Designing a nanobody against CyaY

CyaY is the bacterial relative of frataxin and takes part in iron-sulfur cluster assembly. The site considered here is a face of its beta sheet, including V37, T39, R47, V49, Q53, W60 to A62 and A66 to H69, together with the loop residues S64, A65 and K83.

Target sequence: MDQHEFMQLADQCLARAAAWLEQLDPDEVDYLTGDGVLTMEFGDGSRFVLSRQSATSQIWLAASAAGLHYTYDAASRQWLDDKHGDQLFSRLNKLVADKLGHPVAQ

Starting nanobody: QVQLVESGGGLVQVGGSLRLSCVVSGSIFGLDFVGWYRQAPGKRREMVADILGENVIFYAGSVKGRFTISRDNAKKTSYLQMNNVKPEDTGVYYCRLLDDTEYWGQGTQVTVSS

Predicted complex (target, then binder):
Amino acid sequence: MDQHEFMQLADQCLARAAAWLEQLDPDEVDYLTGDGVLTMEFGDGSRFVLSRQSATSQIWLAASAAGLHYTYDAASRQWLDDKHGDQLFSRLNKLVADKLGHPVAQ
Amino acid sequence: QVQLVESGGGLVQVGGSLRLSCVVSGSIFGLDFVGWYRQAPGKRREMVADILGENVIFYAGSVKGRFTISRDNAKKTSYLQMNNVKPEDTGVYYCRLLDDTEYWGQGTQVTVSS
């Protein structure tokens, strides 16, 4: 994958995550975006960070006790965890739900 | 097995400087998500500095401008440079790495004296 294609797909991924977060209660989780980084902020002052990493052509997620690396799979059109193959948005939904202590819409 | 070993702690005078090191051994993906935390007696462990992505670095408000986190991937080492230390910086400093799971070092004591 060339860097132009990666940047387009990665920015679409971050935009999708932001659109999803916008649907949630901002009193429970708020977010900031900029320069290929999406930072989620929770009421206890903790943070999750979703970011693009051009050197590896990956999306990185730092959340709770997990540091995860996602690579785009063209066949499925999903960002998959390189180690276990789990889908990014499925994992992110669960991580946010666990953090908030209740299910959230995806 | 993954192990984190902190070093460089000790006694330092108010206003002085100290550099902590955390050497990571074992099989890891990298130092992509590495941080420093501290715990004072009777208090909860708190974040001091955290790298949560490429060029994504957070500092506790109480240390911002005085402490600097850095890393050397070739040496598998994270650093915390502590400048202009204050008595409230006293505590046990822990290195933390996020990989498949969370890893912690055993901690190194920093004691700030006048």

Residues are numbered sequentially along each chain, without an antibody numbering scheme. Every structure and outcome here is computed, and none is measured. All mutations are in the binder, and each mutant is built on and compared with the running best, initially the starting nanobody.

We begin with L52→W, V56→L and D100→Y. L52 rests on target V49 and A62, V56 rests on V37 and V49, and D100 forms a salt bridge with K83. These mutations are expected to lower affinity sharply. No reliable complex emerges, so we can only suspect that the larger side chains crowd the interface.

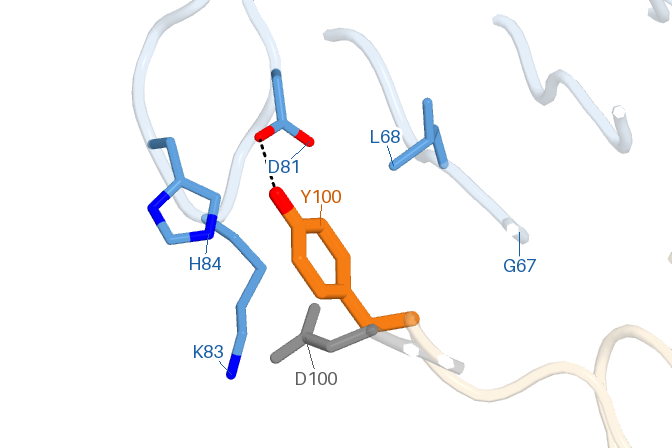
D100→Y near target L68, K83 and H84, with the old side chain gray, the new one orange and target residues blue. The close-ups each come from a single predicted structure, whose polar contacts are dashed; the discussion ignores those that don't recur across predictions.

The next mutant combines L52→M and L98→I, replacing leucines that touch target V49 and A62, and A65 and A66, respectively. Of the two designs, the better predicted binder is the running best. Both new residues keep those partners, and binder R96 gains a hydrogen bond to the S64 backbone. However, binder D99 loses its backbone hydrogen bond with G67 and D100 loses K83, perhaps because branching close to the backbone at 98 shifts CDR3.

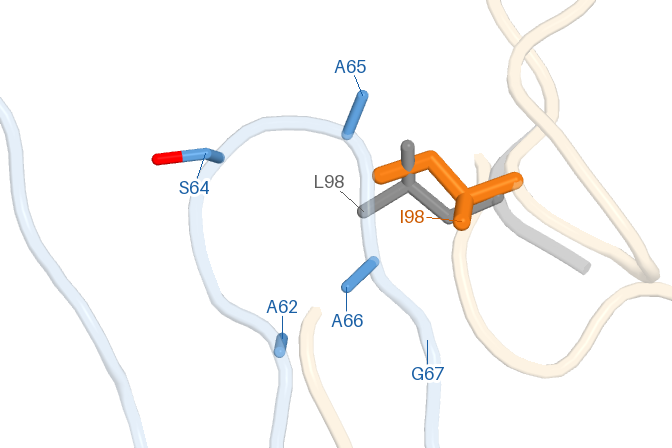
L98→I beside target A65, A66 and G67.

Now take V56→L with E102→L. V56 lies against target V37 and V49, while E102 touches A65 and shares a backbone hydrogen bond with it. Predicted binding is severely impaired, and no dependable pose is found. Leucine can still make backbone bonds, so crowding or the lost charge is the likelier cause.

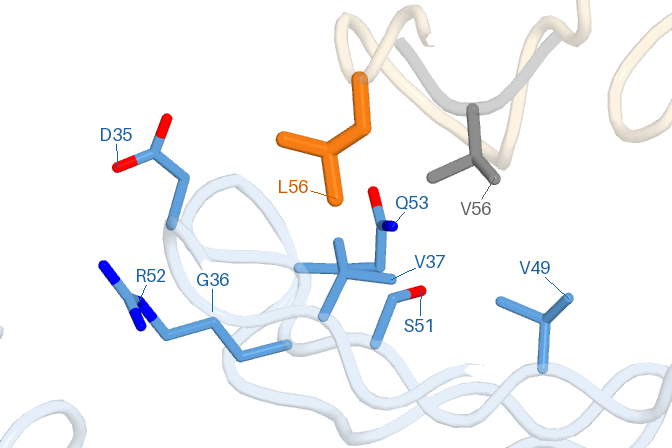
V56→L among target V37, V49, S51 and Q53.

V34→I alters a residue with no steady target contact, and F58→M replaces a ring lying on target R47 and V49. The modelled grip loosens. I34 still makes no steady contact, M58 keeps only R47, and binder F29 slips off K83. Poorer coverage of V49 may contribute, though the two mutations cannot be separated.

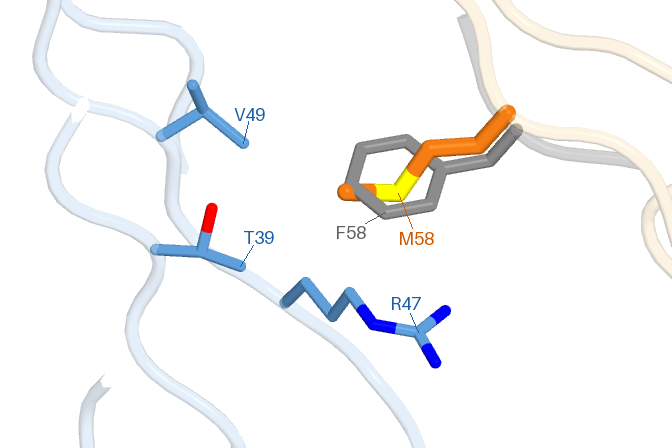
F58→M with target T39, R47 and V49.

F58→M and L98→I next appear together with F33→L. F58 covers target R47 and V49, L98 covers A65 and A66, and F33 nestles among W60, L61, A62, G67 and H69. The computed outcome is strongly negative for binding, with no credible pose. Leucine probably underfills the space around F33, but both companion mutations have already appeared in weaker mutants.

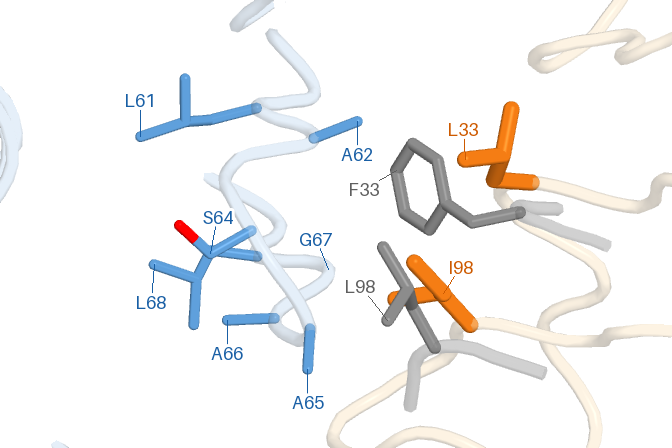
F33→L and L98→I near target L61, A62 and S64 to L68.

Consider F29→S, N55→D and F58→L. F29 leans on target H69 and K83, N55 has no steady partner, and F58 lies on R47 and V49. The set is expected to raise affinity, and all three mutations enter the running best. S29 only grazes K83, D55 has no steady partner, L58 just brushes R47 and V49, and binder L52 loses A62. These thinner contacts do not explain the gain.

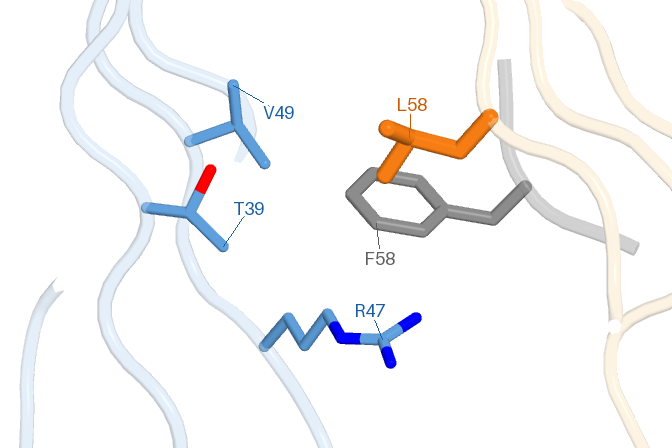
F58→L with target T39, R47 and V49.

L58→F replaces that lightly touching leucine, and D99→S removes an aspartate now salt-bridged to target K83. Neither this mutant nor the running best is clearly the better predicted binder, so the running best stays. F58 covers T39, R47 and V49, binder L52 regains A62, and S99 makes a backbone hydrogen bond with G67. These gains may offset the lost salt bridge.

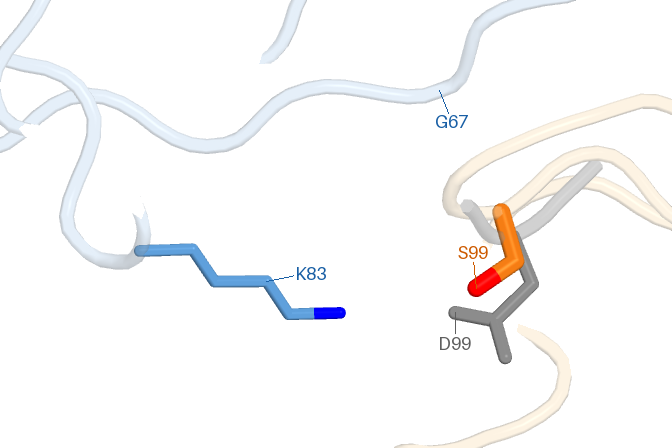
D99→S near target G67 and K83.

The following mutant carries V56→P, L58→Y and R96→T. V56 touches target V37, L58 skims R47 and V49, and R96 has no steady contact. Predicted binding is greatly impaired, and the complex cannot be placed reliably. Proline removes a backbone NH and may distort CDR2, although either other mutation could also be responsible.

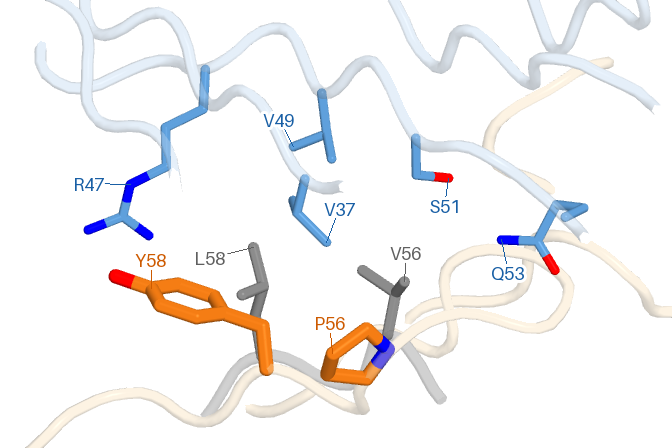
V56→P and L58→Y, overlaid on the earlier design's pose, with target V37, R47 and V49.

L58→F is now paired with L98→F. L58 has only glancing contact with target R47 and V49, while L98 lies along A65, A66 and G67. The modelled grip tightens, and both mutations are carried forward. F58 settles on R47 and V49, binder L52 recovers A62, and F98 touches only A66. A flat ring suits the arginine and valine surface, but restoring it alongside D99→S brought no net gain, so it cannot take sole credit.

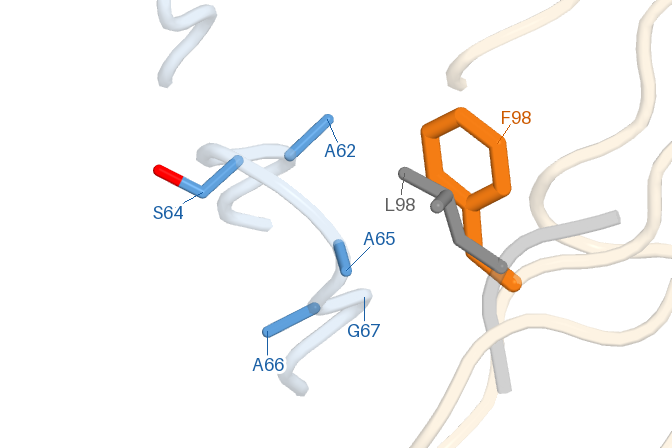
L98→F beside target A65, A66 and G67.

Next come D32→S, D100→P and T101→I. D32 rests on target W60 and hydrogen-bonds to H69, D100 pairs with K83, and T101 grazes A65. The computed outcome is heavily negative for binding. Without a trustworthy pose, we can only infer that removing two carboxylates or stiffening CDR3 is costly.

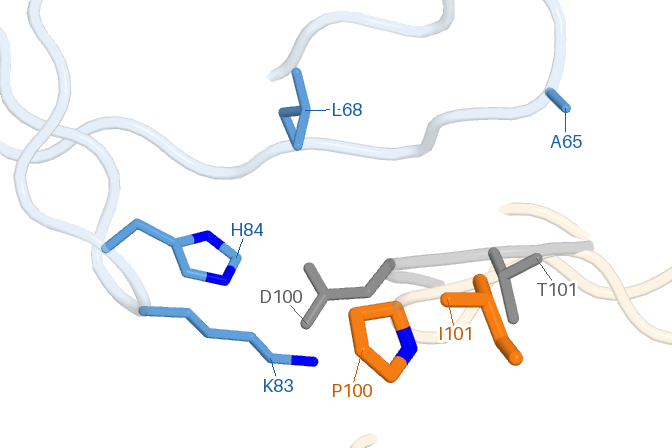
D100→P and T101→I, overlaid on the earlier design's pose, with target A65, L68 and K83.

F58→Y adds a hydroxyl to the ring on target R47 and V49, and D100→Y replaces the salt-bridge partner of K83. The pair is expected to lower affinity greatly. Y58 hydrogen-bonds to T39 and keeps R47, but leaves V49, which binder V56 picks up. Y100 touches L68, K83 and H84 and hydrogen-bonds to D86. Lost are the salt bridge and the hydrogen bonds from binder E54 to Q53 and from R96 to the S64 backbone. The new contacts apparently do not compensate.

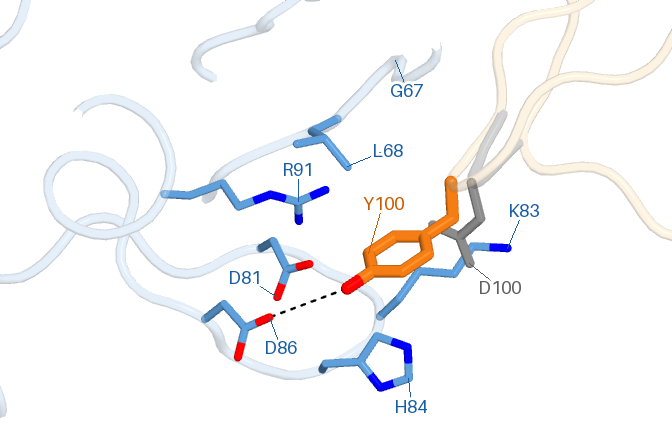
D100→Y with target L68, K83, H84 and D86.

F98→I, D100→E and E102→W all fall in CDR3, where F98 touches target A66, D100 pairs with K83 and E102 touches A65. The running best is by far the better predicted binder, and the mutant has no convincing pose. Glutamate preserves the charge at 100, so side-chain length or shape may be at fault at any of the three positions.

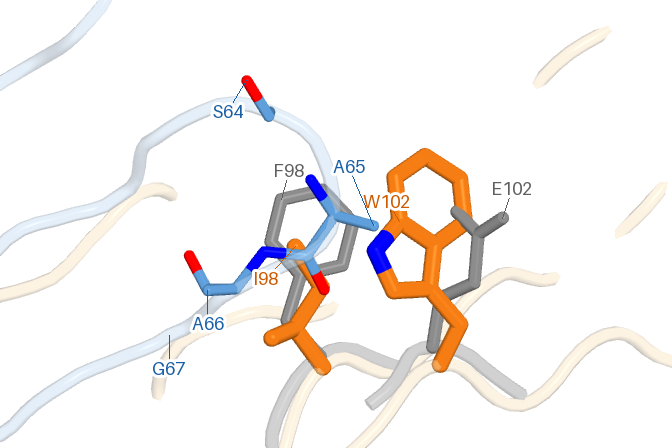
F98→I and E102→W, overlaid on the earlier design's pose, with target S64 to G67.

Now consider F33→W, G53→I and F58→R. F33 sits among target W60, L61, A62, G67 and H69, binder G53 brushes Q53 and W60, and F58 lies on R47 and V49. Predicted binding is badly impaired, with no reliable pose. Added bulk at 33 and 53 may not fit, and R58 would put a positive charge near target R47.

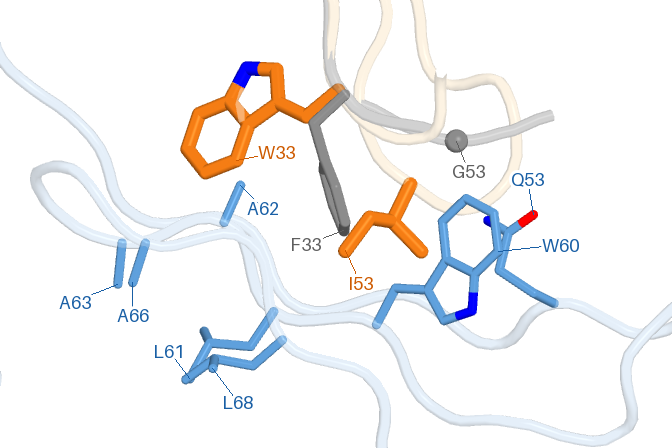
F33→W and G53→I, overlaid on the earlier design's pose, with target Q53, W60, L61 and A62.

D55→N and F98→L restore starting residues and come with D99→M. D55 has no steady contact, F98 touches target A66, and D99 has both a backbone hydrogen bond with G67 and a salt bridge with K83. The modelled grip tightens, and this mutant becomes the running best. N55 has no steady partner, L98 covers A65 and A66, and M99 keeps the backbone bond. The salt bridge goes, as do binder R96's bond to S64 and D100's packing on K83. The contacts do not readily explain the gain, but a charge at 99 appears dispensable.

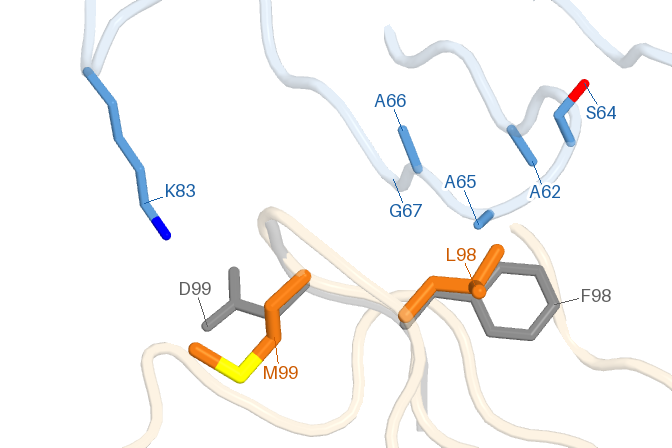
F98→L and D99→M near target A65, A66, G67 and K83.

Another mutant joins D32→S, L52→M and G53→H. D32 contacts target W60 and H69, L52 rests on V49 and A62, and G53 skims Q53 and W60. The computed outcome is strongly negative for binding. S32 keeps only W60, M52 keeps only V49, and H53 reaches V37. Binder N55 and R96 gain hydrogen bonds to D35 and S64, but F33 loses H69, E54 its bond to Q53, and E102 its bond with A65. Such scattered changes suggest that the binder has shifted.

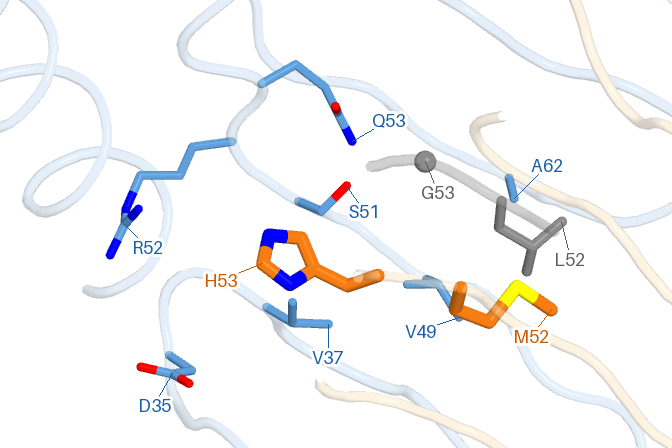
L52→M and G53→H with target V37, V49, Q53 and A62.

Take D32→K, V56→I and D100→V. D32 lies on target W60 and hydrogen-bonds to H69, V56 touches V37, and D100 now only grazes A65, A66 and K83. These mutations are expected to lower affinity sharply, and no dependable pose results. Lysine cannot accept a hydrogen bond through its charged tip, and isoleucine may crowd V37, but neither effect is isolated.

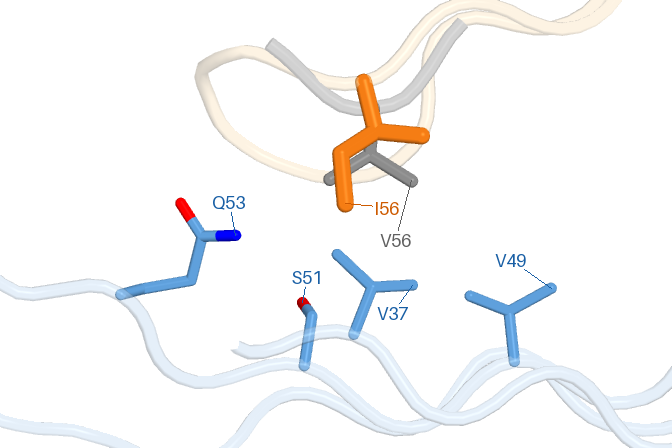
V56→I, overlaid on the earlier design's pose, with target V37, V49, S51 and Q53.

The best design overall is the one produced by D55→N, F98→L and D99→M. After the reversions, it differs from the start only by F29→S and D99→M. Its interface is confidently modelled, and it is predicted to bind far better than the starting nanobody.

Final sequence: QVQLVESGGGLVQVGGSLRLSCVVSGSISGLDFVGWYRQAPGKRREMVADILGENVIFYAGSVKGRFTISRDNAKKTSYLQMNNVKPEDTGVYYCRLLMDTEYWGQGTQVTVSS

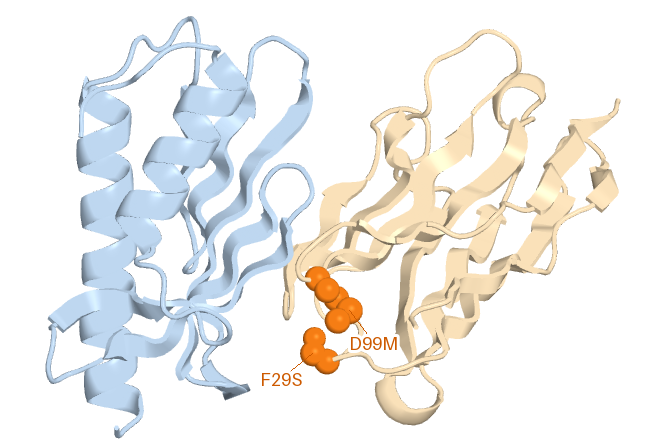
The final complex, with the target pale blue, the binder pale orange and side chains that differ from the start as orange spheres.

What does CyaY want from a binder? The predictions favor moderately sized hydrophobic side chains on its sheet: F33 among target W60, L61, A62, G67 and H69, L52 on V49 and A62, and V56 on V37. F58 covers T39, R47 and V49, although leucine is tolerated there. They also favor D32 hydrogen-bonded to H69, with E54 making a backbone bond to Q53. In CDR3, leucine or phenylalanine at 98 lies on A66, while the backbones of 99 and 102 pair with G67 and A65. Serine suffices at 29, and 99 can be uncharged.

The predictions discourage added bulk at 52, 53 and 56, isoleucine at 98, tyrosine or arginine at 58, and replacing D32, F33, E102 or D100, even though D100 ends with little direct contact. Because the mutations always come in groups, these cautions are inferences from recurring patterns.